# Designing a minibinder for ribosomal-protein-alanine N-acetyltransferase

The target was ribosomal-protein-alanine N-acetyltransferase from Stella.

Target sequence: MSDPAKPDTVTTERLTLRPFTLDDLPAYVRIRDEASVRGWLRSPDEPAAVIAERSLRHFMDEWDQRGYGPWAVIDRRTGDLLGHHGLRRLPEFDGETEILYTLTERVRRQGIGVEAGRAALAYGFETLGLDRVMAITLHDNLASRGVMERLGLTYRRDTVFKGHDVVYYALDREDWLAAKAA

Starting binder: MEELLAKVTTFDDYMEFQEIFFGNGYNDDIYELLLKKIKRSTELSEEEKQELLREAYRRSRQYGDDYTSSI

This is the structural model for those sequences.
């Protein structure tokens, strides 16, 4: 049963951000099968349907266990699934909270990543009371790094995640509160 | 699995634990404890730590979201 102080669904100007259900799987498979998505995620050499189901079930498990997790990003006008965006605990980084996102190429460069990301940061800092939100991406994924920067995250270091060289960005609660007050 | 992890000290112990854990004992919380224990070990060499972490990261892919933020 959801806690009214920690809603599981958030709305923005253009989006509904809600937990995944298995009904989302066919649309999510199509997003995970997009050439740009497969390339940037460095997915294992497995069918997109297998990878998509595994990821979606893990997102659902995180919600069941923790009461928060990555959201399904839904276009409010059409009801279409646009991808995933939100927060998760990342064991590889000592349980820090990651903001992560993958959106269909159909909606890139339309500000959707930033719009959902602002809602995710507000949820993380205000609802969950986090001290820091971090993000990782590949060094040459300039679009993803641009989203992080527009959200106020700053580059901190290079590191490795699951065999891939990545850049680590973060935003501390103190800085988020200062920017909000301004 | 947490009690079993508490007894692990040598490189071979960790390899054996990882086989059992990633085979049918996986749990995100225990995975986090495993990673912390490897990183903090005073018994493992740095080379041994890196090999164990690399293997754990590789095995974890079968239990979760793939790999990174994207566009």
């Amino acid at each position: 049963m959801s806690d009214p102080a920690k809603p599981d669904t958030v709305t923005t100007e253009r989006l509904t951000l809600r937990p995944f259900t298995l009904d989302d799987l066919p649309a999510y498979v199509r997003i995970r099968d997009e050439a740009s998505v497969r390339g940037w995620l460095r997915s294992p050499d497995e069918p997109a349907a297998v990878i998509a189901e595994r990821s979606l079930r893990h997102f659902m498990d995180e919600w069941d266990q923790r009461g928060y997790g990555p959201w399904a990003v839904i276009d409010r006008r059409t009801g279409d699934l646009l991808g995933h965006h939100g927060l998760r605990r990342l064991p590889e980084f000592d349980g820090e909270t990651e903001i992560l996102y993958t959106l269909t190429e159909r909606v890139r460069r339309q500000g959707i990543g930033v719009e959902a990301g602002r809602a995710a940061l507000a949820y993380g800092f205000e609802t969950l009371g986090l001290d820091r939100v971090m993000a990782i991406t590949l060094h040459d994924n300039l679009a993803s790094r641009g989203v992080m920067e527009r959200l106020g995250l700053t580059y901190r270091r290079d590191t490795v995640f699951k065999g891939h060289d990545v850049v680590y960005y973060a935003l501390d609660r103190e800085d988020w509160l200062a920017a909000k007050a301004a | 699995m947490e009690e079993l992890l508490a007894k692990v000290t040598t490189f071979d112990d960790y390899m054996e634990f990882q086989e059992i854990f990633f085979g049918n004992g996986y749990n995100d919380d225990i995975y986090e404890l495993l990673l912390k224990k490897i990183k903090r070990s005073t018994e493992l060499s740095e080379e041994e730590k890196q090999e164990l972490l690399r293997e754990a990261y590789r095995r974890s892919r079968q239990y979760g979201d793939d790999y990174t933020s994207s566009i």

All structures and effects on binding described here were computed, and none has been tested by experiment.

## Helix 3 and its surroundings

The first variant combined K36->Q in the binder's helix 3 with D66->M in its C-terminal tail. K36 had rested against target D94, near the like charge of R89, while D66 only grazed target R32, P44, S55 and K162. The pair likely made a looser binder than the parent sequence. No reliable bound arrangement emerged, and the decline could not be assigned to either mutation.

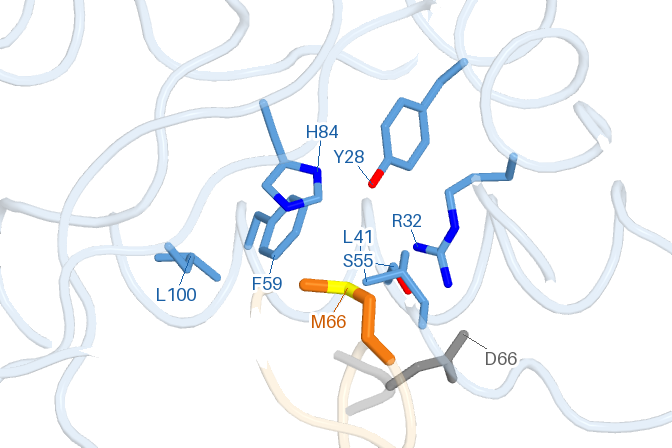
D66->M, with the old side chain in gray, the new one in orange and target residues, including R32, L41 and S55, in blue. Only one of the repeated predictions is pictured each time, with dashes for its possible hydrogen bonds; only those that persist from model to model count as bonds in the text.

L35->Y replaced a helix 3 leucine that lay against target P91 and E92. This variant was predicted to bind far more weakly than the parent sequence. Its position on the target was uncertain, but a long, rigid tyrosine may not have fitted where leucine met this loop.

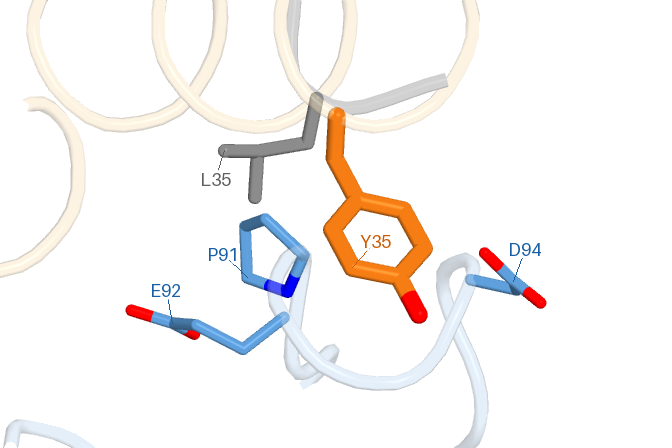
L35->Y, overlaid on the parent's pose, beside target P91, E92 and D94.

D29->A removed the carboxylate that formed a salt bridge with target R66. Carrying it, the binder was expected to form a weaker interaction than the parent sequence. The variant could not be placed with confidence. Alanine cannot pair with arginine, so the missing bridge was a plausible cause.

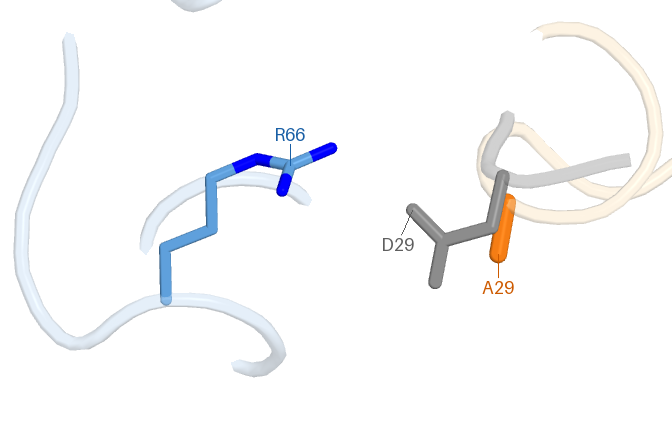
D29->A beside target R66.

## Helix 4 and the tail

Q62->H and Y63->F changed neighboring helix 4 residues, each of which had only brushed target R54. With both installed, the binder was predicted to be about equivalent to the parent sequence, which was retained. H62 leaned against target P44, and F63 remained at the fringe of R54. These positions probably lay too far toward the edge for such changes to matter much.

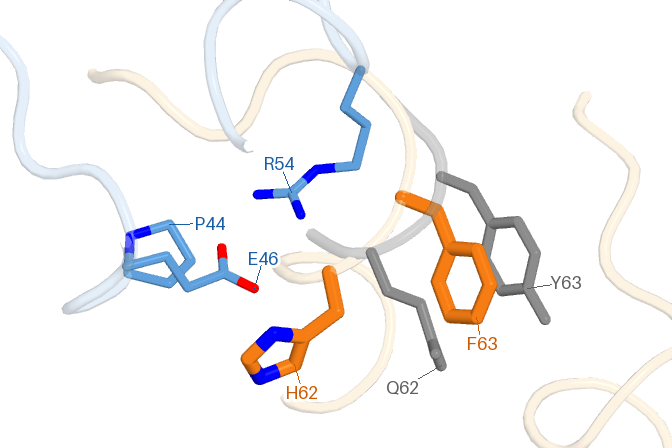
Q62->H and Y63->F near target P44, E46 and R54.

The next variant paired D65->N with Y67->I in the tail. D65 had formed salt bridges with target R32 and R88, hydrogen-bonded to S55 and touched F59, while Y67 lay against target L41. With these mutations in place, the modeled binder engaged the target better, and it became the parent sequence.

The backbone of N65 now hydrogen-bonded to target K162, and I67 met target F161 and H164. Binder R61 also gained a hydrogen bond to the backbone of target R42, and the backbone of binder G64 gained one to target H58. A repositioned tail apparently more than compensated for the lost salt bridges, although neither mutation could be credited alone.

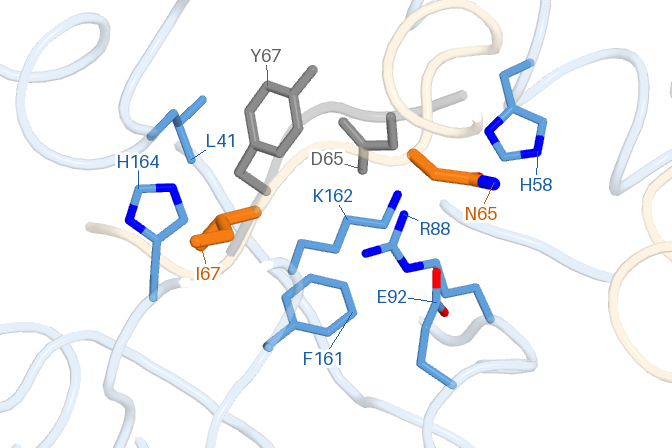
D65->N and Y67->I among target L41, R88, F161, K162 and H164.

In this new parent, binder T68 hydrogen-bonded to target R88, touched L100 and made a backbone hydrogen bond to T102. T68->V likely produced a tighter binder and was carried forward. V68 nestled against target F59, H84 and L100, with its backbone bonded to H84. Valine keeps threonine's branched shape but exchanges the hydroxyl for a methyl group, which probably suited these largely nonpolar surroundings.

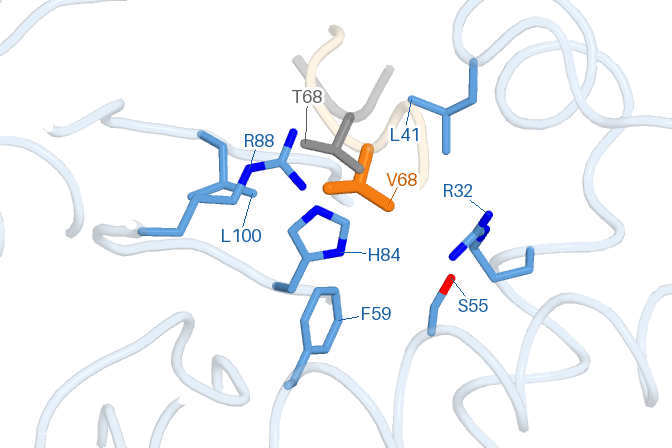
T68->V among target F59, H84, R88 and L100.

Y63->D and V68->F were then introduced together. Y63 had only skimmed target H58, whereas V68 sat against target F59, H84 and L100. The variant was predicted to bind far more weakly than the parent sequence, and it had no dependable binding mode. Phenylalanine may have been too large, or aspartate may have unsettled the end of helix 4, but the two effects could not be separated.

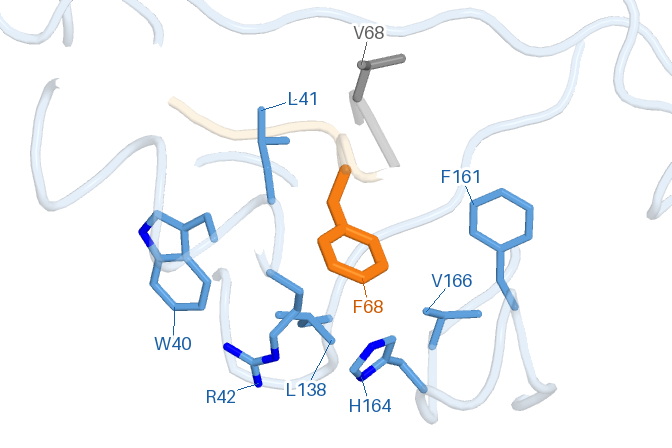
V68->F, overlaid on the parent's pose, near target W40, L41, F161 and H164.

## Contacts along helix 3 and the tail

Another variant combined Y31->T with S69->N. Y31 had lain across target P91 and E92 and hydrogen-bonded to E92, while S69 hydrogen-bonded to target E98. Carrying both mutations, the binder formed a much weaker predicted interaction than the parent sequence. The model left its placement unresolved. Threonine lacks tyrosine's reach and asparagine needs more room than serine, so either could have contributed.

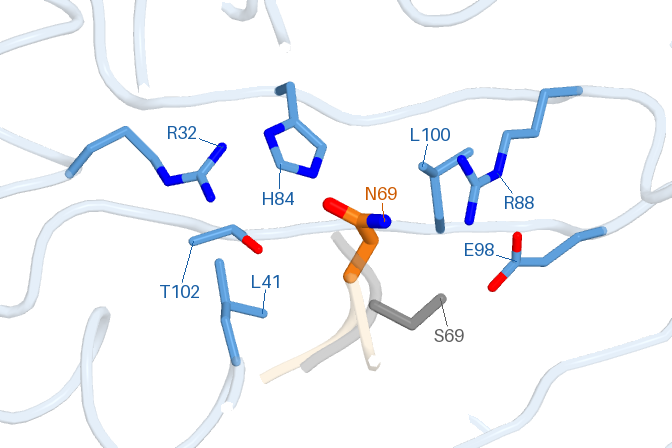
S69->N near target H84, R88, E98 and L100.

E32->N altered a glutamate that rested against target R89 and P91 and formed a salt bridge with R89. With it installed, the binder was expected to be far inferior to the parent sequence. No trustworthy complex was obtained. Asparagine is both shorter and neutral, so it probably gave up the charge pairing along with some packing.

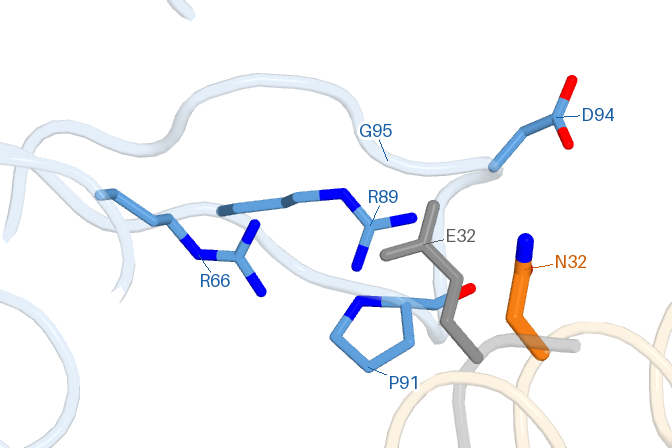
E32->N near target R89, P91 and D94.

I67->V shortened a tail residue that, in the current parent, touched target L41, F161 and K162. In the model, the target was engaged less well than by the parent sequence. V67 lay against target H84 instead, with a backbone hydrogen bond to R88, and binder N65 lost a hydrogen bond to target E92. Removing a single carbon seemed enough to shift the tail into a less favorable position.

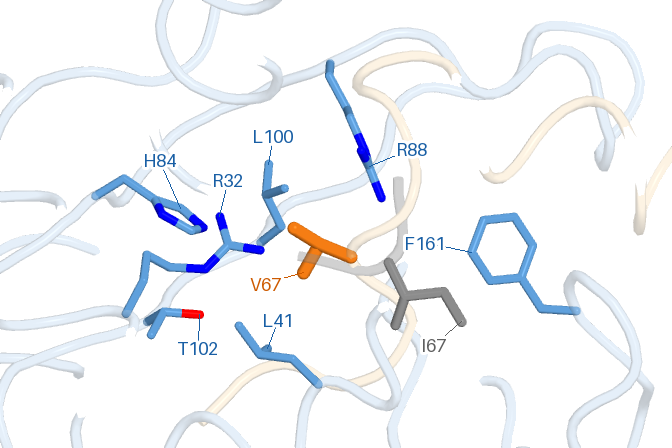
I67->V among target L41, H84, R88 and F161.

D29->Y and K39->R changed opposite ends of helix 3. D29 had paired with target R66, while K39 formed a salt bridge with target D94 and a hydrogen bond to the backbone of E92. Together, the mutations likely made the binder far looser than the parent sequence.

Y29 found no lasting partner, and R39 kept the hydrogen bond but not the salt bridge. Hydrogen bonds from binder D28 to target H58 and from the backbone of binder S70 to target S144 also disappeared. Losing both charge pairs may have loosened the helix. This agreed with D29->A, although the contribution of K39->R remained unknown.

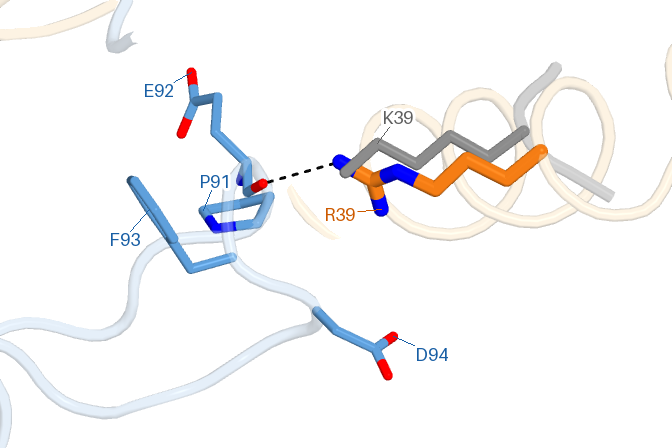
K39->R beside target P91, E92, F93 and D94.

Y31->D replaced, this time alone, the tyrosine that covered target P91 and E92 and hydrogen-bonded to E92. This variant was predicted to bind much more weakly than the parent sequence and adopted no well-defined position. Aspartate would bring a negative charge near E92. However, the earlier variant containing neutral T31 had also fared badly, so loss of the ring and its hydroxyl was an explanation consistent with both.

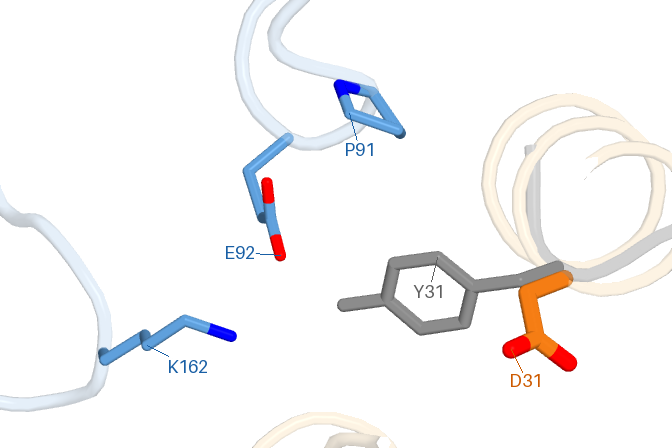
Y31->D, overlaid on the parent's pose, near target P91, E92 and K162.

## The junction of helix 4 and the tail

D66->Y changed a residue whose backbone had hydrogen-bonded to target R88. Carrying it, the binder was expected to interact far more weakly than the parent sequence. Y66 nevertheless spread across target R42, S43, P44 and K162, hydrogen-bonding to H164 and the backbone of R42.

Elsewhere, binder D29, N65 and S69 gained hydrogen bonds to target Q65, R88 and N141, respectively. Binder G64 lost its bond to target H58, and binder N65 lost those to target E92 and K162. The contacts alone did not explain so large a decline. As in the earlier variant containing M66, a bulky, neutral replacement may have disturbed the tail.

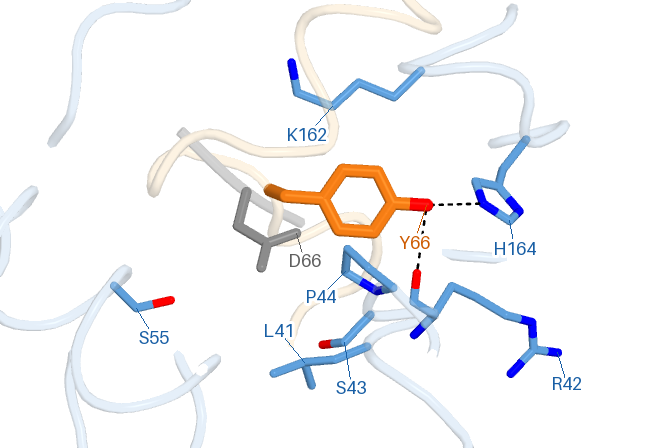
D66->Y among target R42, S43, P44, K162 and H164.

G64->F added an aromatic ring where glycine had offered only a backbone hydrogen bond to target H58. With it installed, the binder was predicted to be inferior to the parent sequence. F64 pressed against target H58, F59 and R88. Its neighbor N65 moved from target H58, E92 and K162 to hydrogen-bond with R54 and S55. The ring gained contact but may have been too bulky for the tail to settle well.

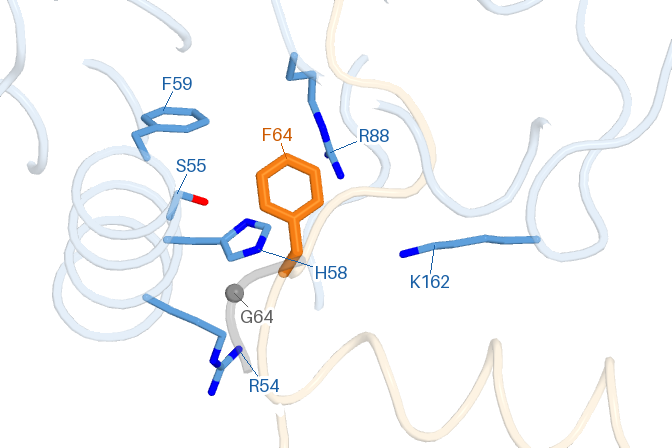
G64->F among target R54, S55, H58, F59 and R88.

G64->V put a branched side chain on the same glycine, whose backbone bonded to target H58. With it in place, the modeled binder engaged the target far better, and it became the parent sequence. V64 rested against target H58. Binder N65 again left target H58, E92 and K162, this time lying against R54 and hydrogen-bonding to both that residue and the backbone of I51.

Because N65 had also moved toward R54 in the phenylalanine variant, that shift alone could not explain the gain. Valine probably supplied nonpolar contact and restrained the flexible backbone without crowding its neighbors.

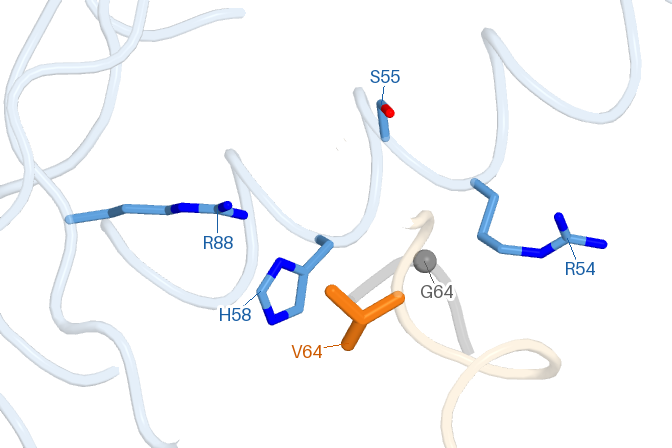
G64->V among target R54, S55, H58 and R88.

R61->I replaced a helix 4 arginine that hydrogen-bonded to the backbone of target K162. The mutation likely made a far looser binder than the parent sequence. I61 only grazed target R54 and K162. Binder D66 also lost its salt bridge with target K162, and the backbone of binder S69 lost its hydrogen bond to target S144. Arginine's long, polar side chain may therefore have helped hold the tail in place.

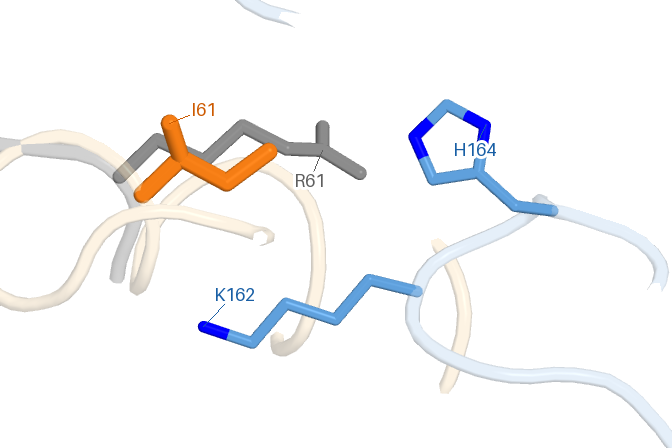
R61->I near target K162 and H164.

## What the target wants from a binder

The best design carried G64->V, D65->N, Y67->I and T68->V. It had a confidently modeled interface and was predicted to bind far better than the starting binder.

Final sequence: MEELLAKVTTFDDYMEFQEIFFGNGYNDDIYELLLKKIKRSTELSEEEKQELLREAYRRSRQYVNDIVSSI

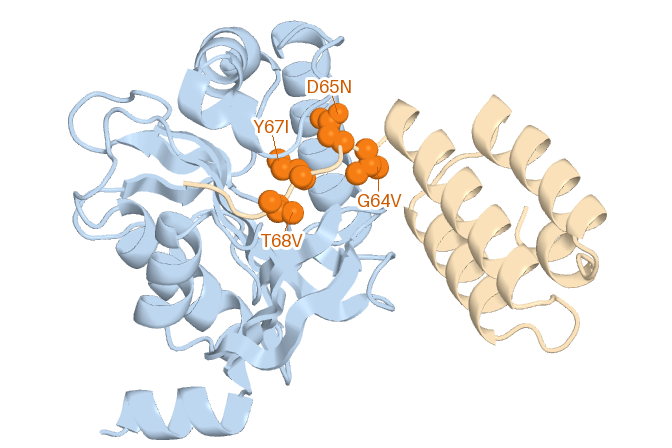
The final complex, with the target in pale blue, the binder in pale orange and side chains that differ from the start as orange spheres.

On helix 3, the predictions favored keeping acidic D29 and E32 opposite target R66 and R89, with aromatic Y31 and aliphatic L35 against target P91 and E92. Binder K39 paired with target D94, although it was never varied alone. On helix 4, they favored the long hydrogen-bond donor R61 near target K162, while positions 62 and 63 tolerated histidine and phenylalanine together.

In the tail, the predictions favored branched nonpolar residues of modest size. In the final model, V64 met target H58, I67 met target L100, and V68 had shifted toward target L41, I136, T137 and F161. Between them, polar N65 bonded to target I51, R54 and S55, and acidic D66 paired with target K162. Binder S69 and S70 made backbone hydrogen bonds to the target strands at I136 and Y101, and binder I71 lay against target Y101, L103 and R108.

The predictions argued against removing the acidic groups at 29 and 32, shortening Y31 or I67, replacing R61 with isoleucine, and placing aromatic rings at 35, 64, 66 or possibly 68. Side chains of the appropriate size appeared to matter more than added contact.